Engineering a nanobody against ribosomal RNA large subunit methyltransferase H

A lysine on a surface loop offers a binder three kinds of chemistry at once: a positive charge, a hydrocarbon stem and a backbone available for hydrogen bonding. It belongs to the target, ribosomal RNA large subunit methyltransferase H from Gammaproteobacteria, and lies beside a largely helical, polar surface. All structures and binding effects described here are computed rather than measured.

Target sequence: MRISLISAANRMPDWVNSAVKDYQQRLGKDIQLQIVDIPLNKRGKNANITKFMEKEGQLMLRAAKSSDHLIALDVKGTRLSTEKMSAKFNDFLHQGVNIALLMGGPEGLSEQCKQACKTHWSLSDLTLPHPLARVLVTEQIYRCWSILHGHPYHK

Starting nanobody (VHH): QVQLVESGGGLVQPGGSLRLSCAASGITLKYPVMGWYRQAPGKQRELVARSLTDDIIYYADSVKGRFTISRDNDKSTVYLQMNSLKPEDTAVYYCNIHGYDPDRGESYESWGQGTQVTVSS

Structure prediction before any mutation:
């Protein structure tokens, strides 16, 4: 199963990239995590935020594959425990479904992105800066994998 | 509730053309995902074309260059223009519409009843 983490984001600090790569490399052959970054438009003094969100959102949707199950990462989404998320990943594995996780920029996902996603997940009620959210998402994917394989990490 | 009405199927000779239409009612979403699927006897349902947005469109390799999906958002209608039809295109064609209401936290997915397309000499 391929999981694409598609983010509207600027370049991440080295510690974020190292952490993400570490979890990405620990995943077994049955789950391949790909990181896809969509550059943010510069938010100048008179920037039209809605227009930038829409433009960034269109690029995010273009980065997804036609067969991907689109999941919005949204604080208003369905709250899932790690165990329930792992069960959902297991279902996708058995169905032969690939996944695109969409993570918005500073203002969140565009309306078009949110409406295009069949599934909406909330991974935390906390407000997190984008670098930490990226690490959290990647860590949770690996933790879900560890649950599916009985690996002691999930403890 | 979203309801779908398909039309435009029928019998056509190889090389012919058909235009399928799917009119949706009860859609309150600005950006529904619209698509066409088909199922031949004894086969699994397969994607034919999907309009993720007005500009982001996917086609199955078997129909690329021959079929064109389009949409009229004002009429909540999706179309499939099928040109250069082959006997292998014979199937029941299904309209699919999907959306998410962020205010209600609910997904909506609806399927049409299907329209038969038959390509035979």
């Amino acid at each position: 199963m391929r999981i694409s983490l598609i983010s509207a984001a600027n370049r991440m600090p080295d510690w974020v990239n190292s952490a993400v790569k570490d979890y990405q490399q620990r995943l077994g052959k049955d789950i391949q995590l790909q990181i896809v970054d969509i550059p943010l438009n510069k938010r100048g003094k008179n920037a039209n935020i809605t227009k930038f969100m829409e433009k960034e959102g269109q690029l995010m949707l273009r980065a997804a594959k036609s067969s991907d199950h689109l999941i919005a990462l949204d604080v208003k989404g369905t709250r899932l425990s790690t165990e329930k998320m792992s069960a959902k990943f297991n279902d996708f594995l058995h169905q032969g479904v690939n996944i695109a996780l969409l993570m918005g920029g500073p203002e969140g996902l565009s309306e078009q992105c949110k409406q295009a996603c069949k599934t909406h997940w909330s991974l935390s009620d906390l407000t997190l800066p984008h670098p930490l959210a990226r690490v959290l998402v990647t860590e949770q994917i690996y933790r879900c994998w560890s649950i599916l394989h009985g690996h002691p990490y999930h403890k | 509730q979203v309801q779908l009405v398909e039309s435009g199927g029928g019998l056509v000779q190889p090389g012919g053309s058909l235009r399928l239409s799917c009119a949706a009612s009860g859609i309150t979403l600005k950006y529904p995902v619209m698509g066409w699927y088909r199922q031949a006897p004894g086969k699994q349902r397969e994607l034919v074309a999907r309009s993720l947005t007005d500009d982001i469109i996917y086609y199955a390799d078997s129909v690329k260059g021959r079929f064109t999906i389009s949409r009229d958002n004002d009429k909540s209608t999706v179309y499939l223009q099928m040109n250069s039809l082959k006997p292998e295109d014979t199937a029941v064609y299904y309209c699919n519409i999907h959306g998410y209401d962020p205010d209600r936290g609910e997904s909506y997915e609806s399927w049409g009843q299907g329209t038969q397309v038959t390509v035979s000499s």

Residues are numbered sequentially along each chain, without an antibody numbering scheme. The lysine is target Lys118, and it faces CDR3, the third of the nanobody's three binding loops. CDR1 meets the target helix carrying Gln112, Gln115 and Ala116, while CDR2 covers the stretch from target Gln58 to Ser66. Each variant is built on and compared with the best design so far, called the template, which is initially the starting nanobody. All substitutions are in the nanobody.

1. Tyr31His + Ser107Asp is predicted to be deleterious. In the template, Tyr31 of CDR1 rests against target Glu111, Gln112 and Gln115, and Ser107 of CDR3 hydrogen bonds to the backbone of target Lys118. Histidine offers a smaller ring and aspartate adds a charge, so either could disturb the fit. The variant has no reliable modelled pose from which to read new contacts.

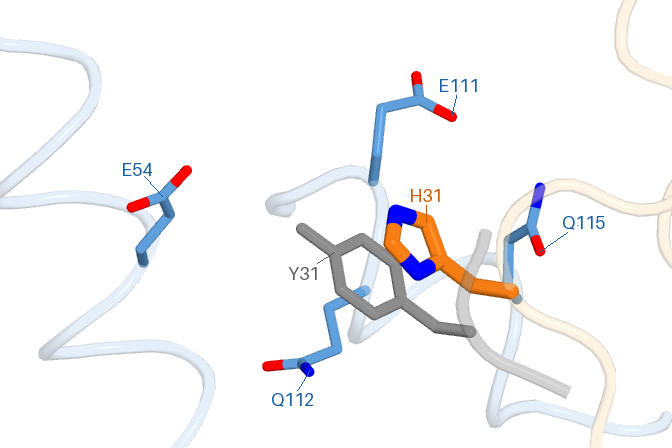
Tyr31His near target Glu111, Gln112 and Gln115, with the old side chain in gray, the new one in orange and target residues in blue. Each close-up shows one of several predicted models, with close polar atoms joined by dashes; only those that persist from model to model count as bonds in the text.

2. Gly99Gln + Ser107Arg is predicted to diminish binding. Gly99 of CDR3 only grazes target Gln115, while Ser107 sits against the target backbone. With both enlarged, the nanobody cannot be placed with confidence, perhaps because the loop has little room for long side chains.

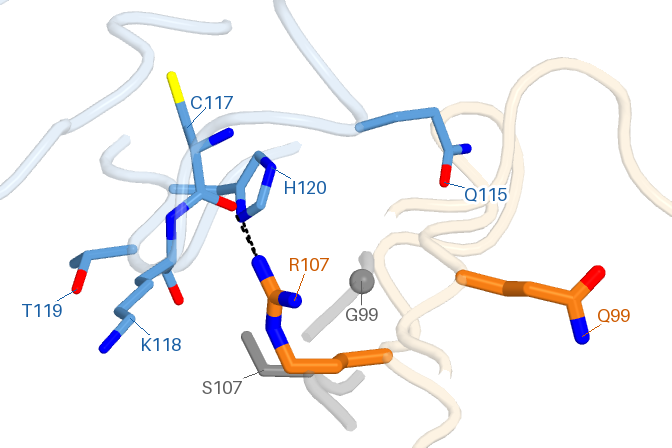
Gly99Gln + Ser107Arg beside target Gln115, Lys118 and His120.

3. For Val33Leu + Glu109Leu, the predicted effect is deleterious. Val33 of CDR1 contacts the small target Ala116, and Glu109 of CDR3 forms a salt bridge with target Lys118. Leucine adds bulk at the first position and cannot pair with a charge at the second. Either could explain why no well-defined complex emerges.

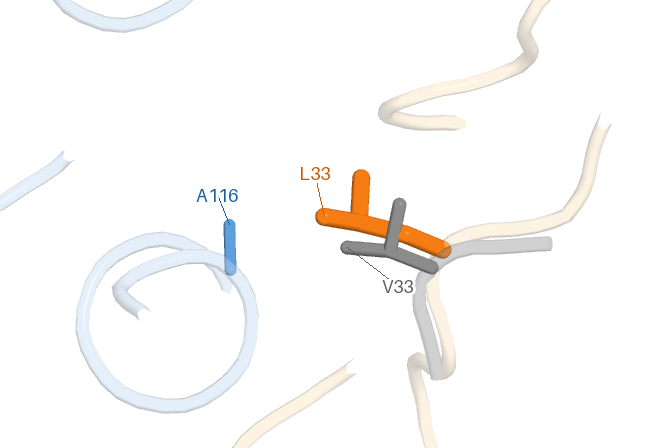
Val33Leu opposite target Ala116.

4. Leu29Phe + Asp55Asn diminishes predicted binding. Leu29 of CDR1 brushes target Gln115, and Asp55 of CDR2 makes only glancing contact with target Arg62. These marginal contacts do not explain why the variant's position on the target becomes uncertain.

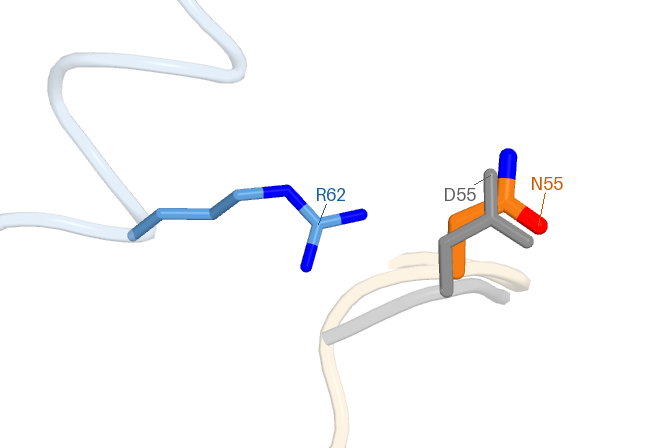
Asp55Asn next to target Arg62.

5. Tyr31His + Tyr100Ala is predicted to be deleterious. The pair shrinks the ring facing the target helix and removes the CDR3 ring that lies against target His120. No dependable pose results, plausibly because packing surface is lost. Histidine at position 31 has now appeared in two poorer variants, but neither isolates its effect.

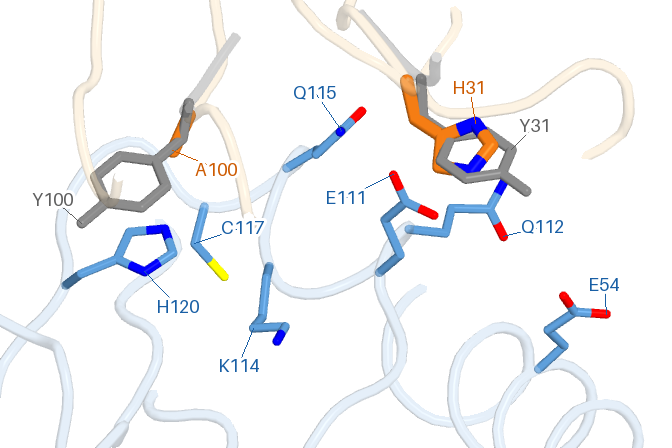
Tyr31His + Tyr100Ala laid onto the template's pose, near target Glu111, Gln112, Gln115 and His120.

6. With Leu52Ala + Asp55Lys, binding is predicted to diminish. Leu52 of CDR2 forms a small hydrophobic cluster with target Leu61 and Leu70, which alanine may be too short to reach. Lysine at position 55 could also repel target Arg62. Both ideas are inferences from the template, since the variant's own arrangement is unresolved.

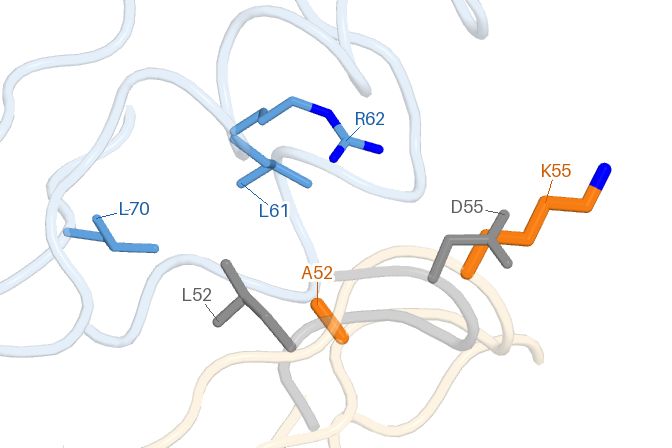
Leu52Ala + Asp55Lys with target Leu61, Arg62 and Leu70.

7. Tyr31Arg + Arg50Ala is computed to be deleterious. Arg50 of CDR2 hydrogen bonds to the backbone of target Ser66, which an alanine side chain cannot do. At position 31, a flat ring gives way to a flexible, charged chain. No convincing pose is found, and either substitution could be responsible.

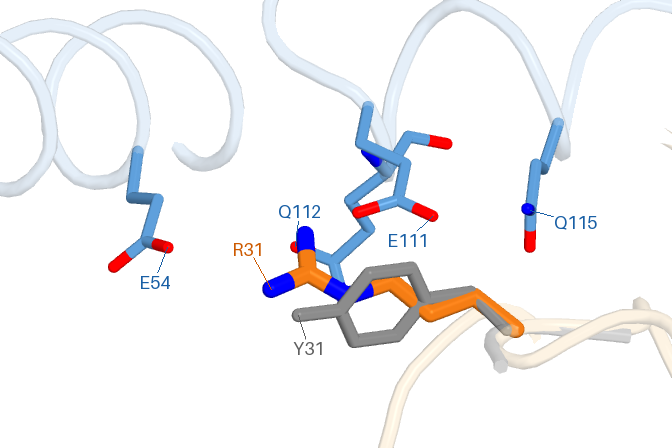
Tyr31Arg superimposed on the template's pose, beside target Glu111, Gln112 and Gln115.

8. Tyr58Asp + Tyr100Arg is predicted to diminish binding. Tyr58 of CDR2 hydrogen bonds to the backbones of target Leu61 and Ala64 and lies along Lys65 and Ser66. The variant gives up both this ring and the one against target His120, and its placement is uncertain. The cost cannot be assigned to one position.

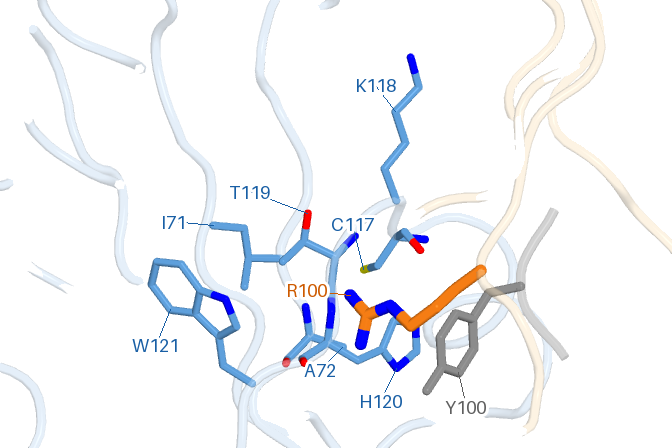
Tyr100Arg laid onto the template's pose, near target Lys118, His120 and Trp121.

9. Tyr58Leu + Tyr100Ile is expected to be deleterious. The same two tyrosines become aliphatic residues, which are hydrophobic but have neither a flat face nor a hydroxyl. The lack of a reliable complex suggests that hydrophobicity alone does not replace tyrosine at one or both positions.

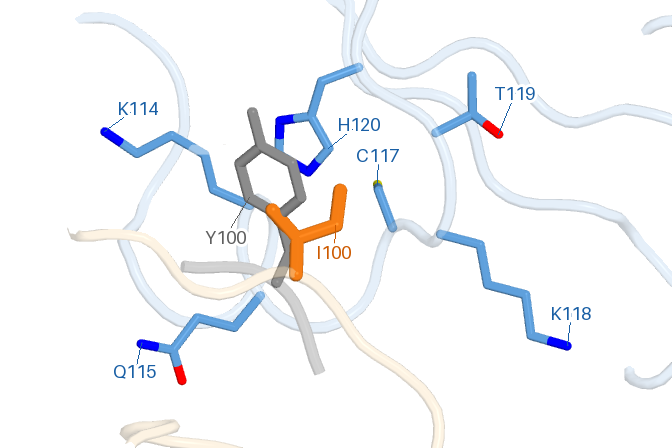
Tyr100Ile superimposed on the template's pose, with target Lys114, Gln115 and His120.

10. Tyr31Thr + Ser107Asn is predicted to diminish binding. Threonine probably covers less of target Glu111, Gln112 and Gln115 than tyrosine does. Asparagine can hydrogen bond, but its longer side chain may fit less well beside target Lys118. The modelled pose is too uncertain to distinguish these possibilities.

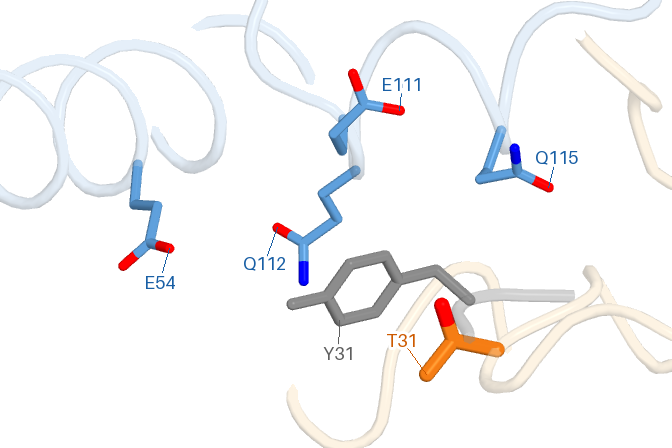
Tyr31Thr facing target Glu111, Gln112 and Gln115.

11. The pair Leu52Val + Ser107Leu is predicted to be deleterious. Valine shortens the side chain that reaches target Leu61 and Leu70, while leucine puts a bulky nonpolar group where serine meets the target backbone. No clear binding mode remains. Position 107 may have a size limit, although every test of it has included a second substitution.

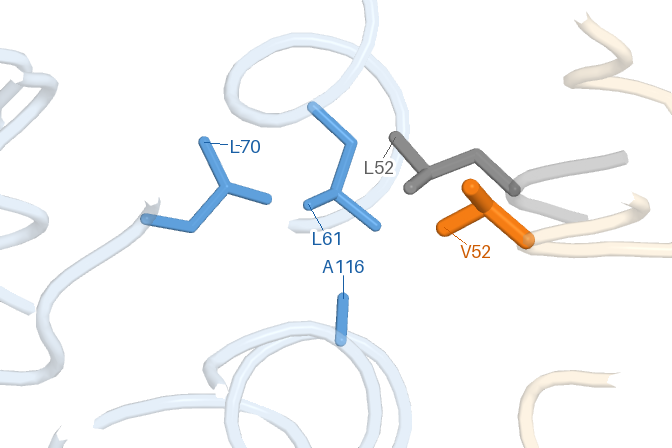
Leu52Val among target Leu61, Leu70 and Ala116.

12. Leu29Phe + Pro32Gly is expected to diminish binding. Leu29 scarcely reaches target Gln115 and Pro32 has no consistent partner, so direct contacts say little about why the pose becomes unreliable. One possibility is that replacing rigid proline with flexible glycine loosens CDR1.

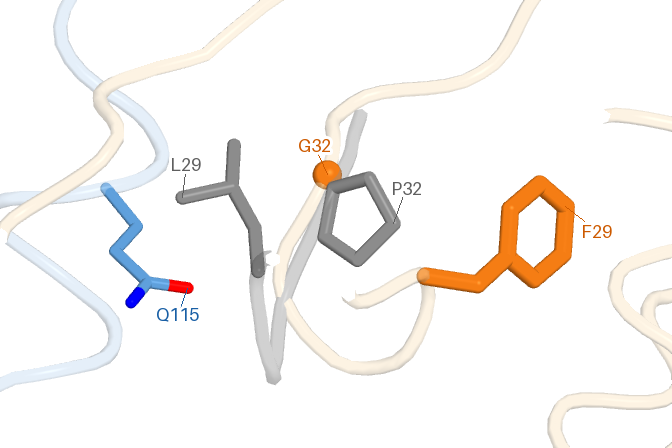
Leu29Phe + Pro32Gly laid onto the template's pose, near target Gln115.

13. Leu29Ser + Ile56Val is predicted to boost binding greatly. Ser29 hydrogen bonds to target Gln115, which leucine merely brushed, suggesting that a small polar group suits this glutamine. In CDR2, Val56 keeps isoleucine's contacts with target Gln58, Leu61 and Arg62 despite having one carbon fewer. Two backbone hydrogen bonds appear elsewhere, joining nanobody Asp55 to target Arg62 and nanobody Tyr100 to target Gln115. Meanwhile, Tyr31 loses its backbone hydrogen bond to target Gln115, and Leu52 loses contact with target Leu70. The benefit may therefore reflect a wider resettling of the interface, for which neither substitution can be credited alone. Both are carried forward in the new template.

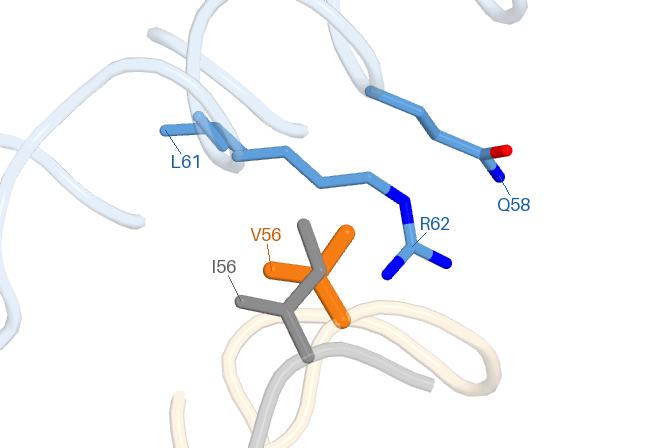
Ile56Val against target Gln58, Leu61 and Arg62.

14. Tyr58Asp + Ser107Thr is predicted to be strongly beneficial. Asp58 still touches target Ser66 but gives up tyrosine's hydrogen bonds to the backbones of target Leu61 and Ala64. Thr107 likewise stays against target Lys118 while losing serine's bond to its backbone. Elsewhere, nanobody Tyr100 gains contact with target Lys114. These contacts do not readily explain so large a gain. Tyr58Asp was also part of the poorer variant 8, so the outcome appears to depend on the accompanying substitution or the template. This variant becomes the template.

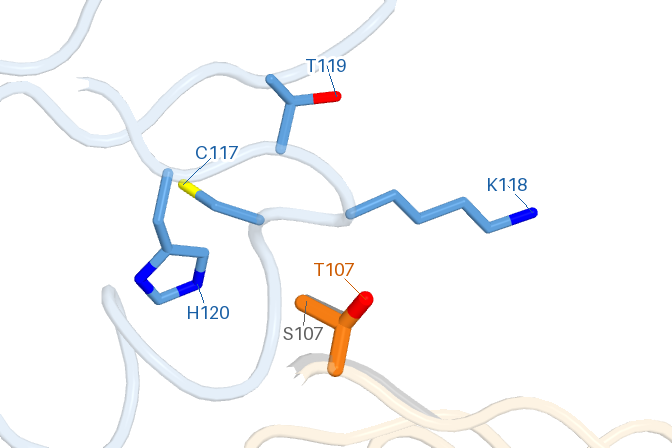
Ser107Thr alongside target Cys117, Lys118, Thr119 and His120.

15. Val33Asn + Gly99Gln is predicted to diminish binding sharply. Asparagine brings a polar amide to the methyl group of target Ala116, and glutamine adds bulk near target Gln115. The nanobody no longer adopts a credible pose. Together with variants 2 and 3, this suggests a close fit at one or both positions. The template is retained.

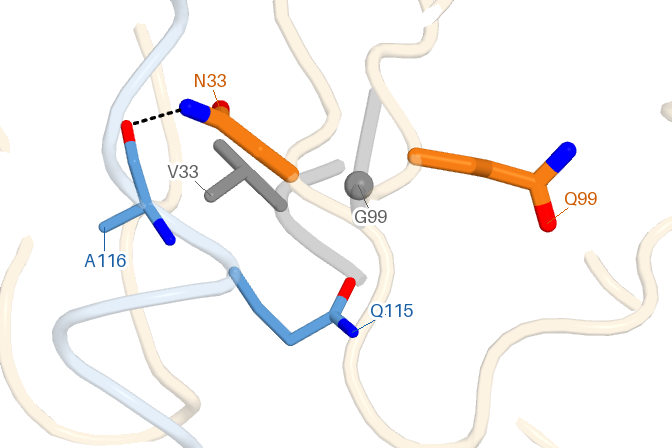
Val33Asn + Gly99Gln near target Gln115 and Ala116.

16. Gly99Ala + Tyr100Arg is predicted to be strongly deleterious. In the template, Tyr100 lies against target Lys114, Gln115 and His120. Arginine would bring positive charge near that lysine, and even alanine could restrict a backbone shape that glycine permits. No trustworthy pose is available to check either idea, and neither substitution is kept.

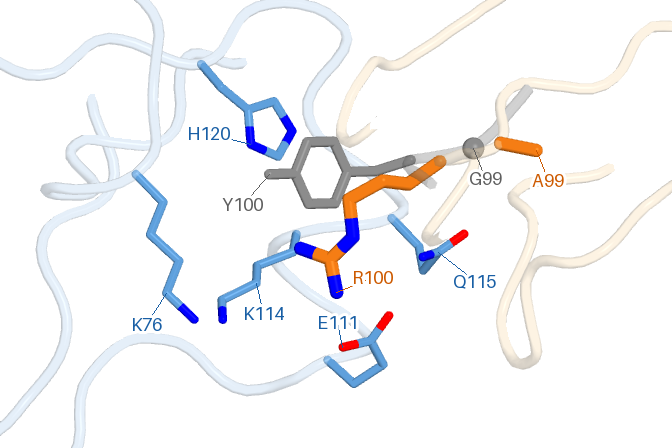
Gly99Ala + Tyr100Arg superimposed on the template's pose, near target Lys76, Lys114, Gln115 and His120.

17. Arg50Lys + Tyr100Leu is predicted to diminish binding. Lys50 preserves the hydrogen bond to the backbone of target Ser66, and nanobody Thr107 gains one to the backbone of target Lys118. Leu100 retains the backbone hydrogen bond to target Gln115 and still contacts Gln115 and His120, but it no longer reaches Lys114. The broader tyrosine ring may fill this site better, although Arg50Lys could also contribute to the decline. The template stays unchanged.

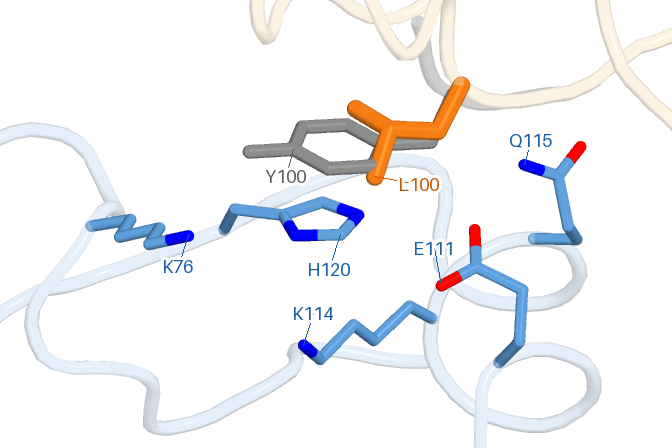
Tyr100Leu with target Lys114, Gln115 and His120.

The best design overall is variant 14, which carries Leu29Ser + Ile56Val + Tyr58Asp + Ser107Thr. It is predicted to bind far better than the starting nanobody, and its interface is modelled with moderate confidence.

Final sequence: QVQLVESGGGLVQPGGSLRLSCAASGITSKYPVMGWYRQAPGKQRELVARSLTDDVIDYADSVKGRFTISRDNDKSTVYLQMNSLKPEDTAVYYCNIHGYDPDRGETYESWGQGTQVTVSS

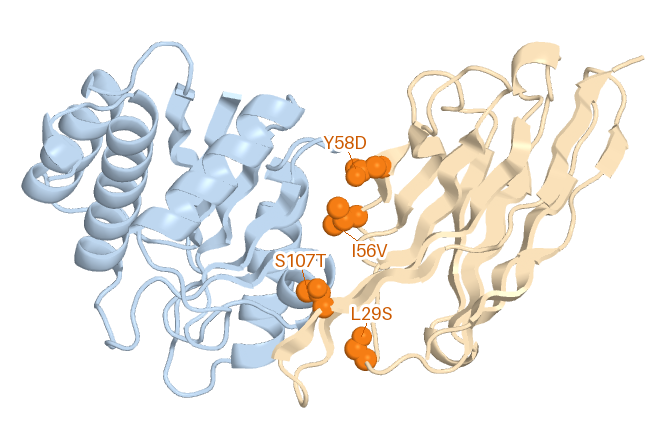
The whole final complex, with the target in pale blue, the nanobody in pale orange and the side chains that differ from the start as orange spheres.

The predictions favor a binder that surrounds target Gln115 and Lys118. The glutamine takes hydrogen bonds from the nanobody's small, polar Ser29 and from Tyr100, whose broad ring lies in a site that also includes target Lys114 and His120. Target Lys118 pairs with an acidic side chain, nanobody Glu109, and is flanked by nanobody His98 and the compact Thr107. Between these two target residues, Ala116 suits a small hydrophobic partner such as nanobody Val33.

In CDR2, the favored design sets a compact hydrophobic Val56 against target Gln58, Leu61 and Arg62, supported by a backbone hydrogen bond from Asp55. Nanobody Thr53 meets target Gln112, while the long hydrogen bond donor Arg50 and the short Asp58 engage target Ser66. The starting hydrogen bonds from positions 58 and 107 appear dispensable in this setting.

The predictions argue against enlarging nanobody Gly99, replacing Tyr100 with an aliphatic or positive residue, making position 33 larger or polar, placing long side chains at 107 or removing the charge at 109. Because every substitution was tested in a pair, these preferences are inferences about combinations and remain provisional for any single residue.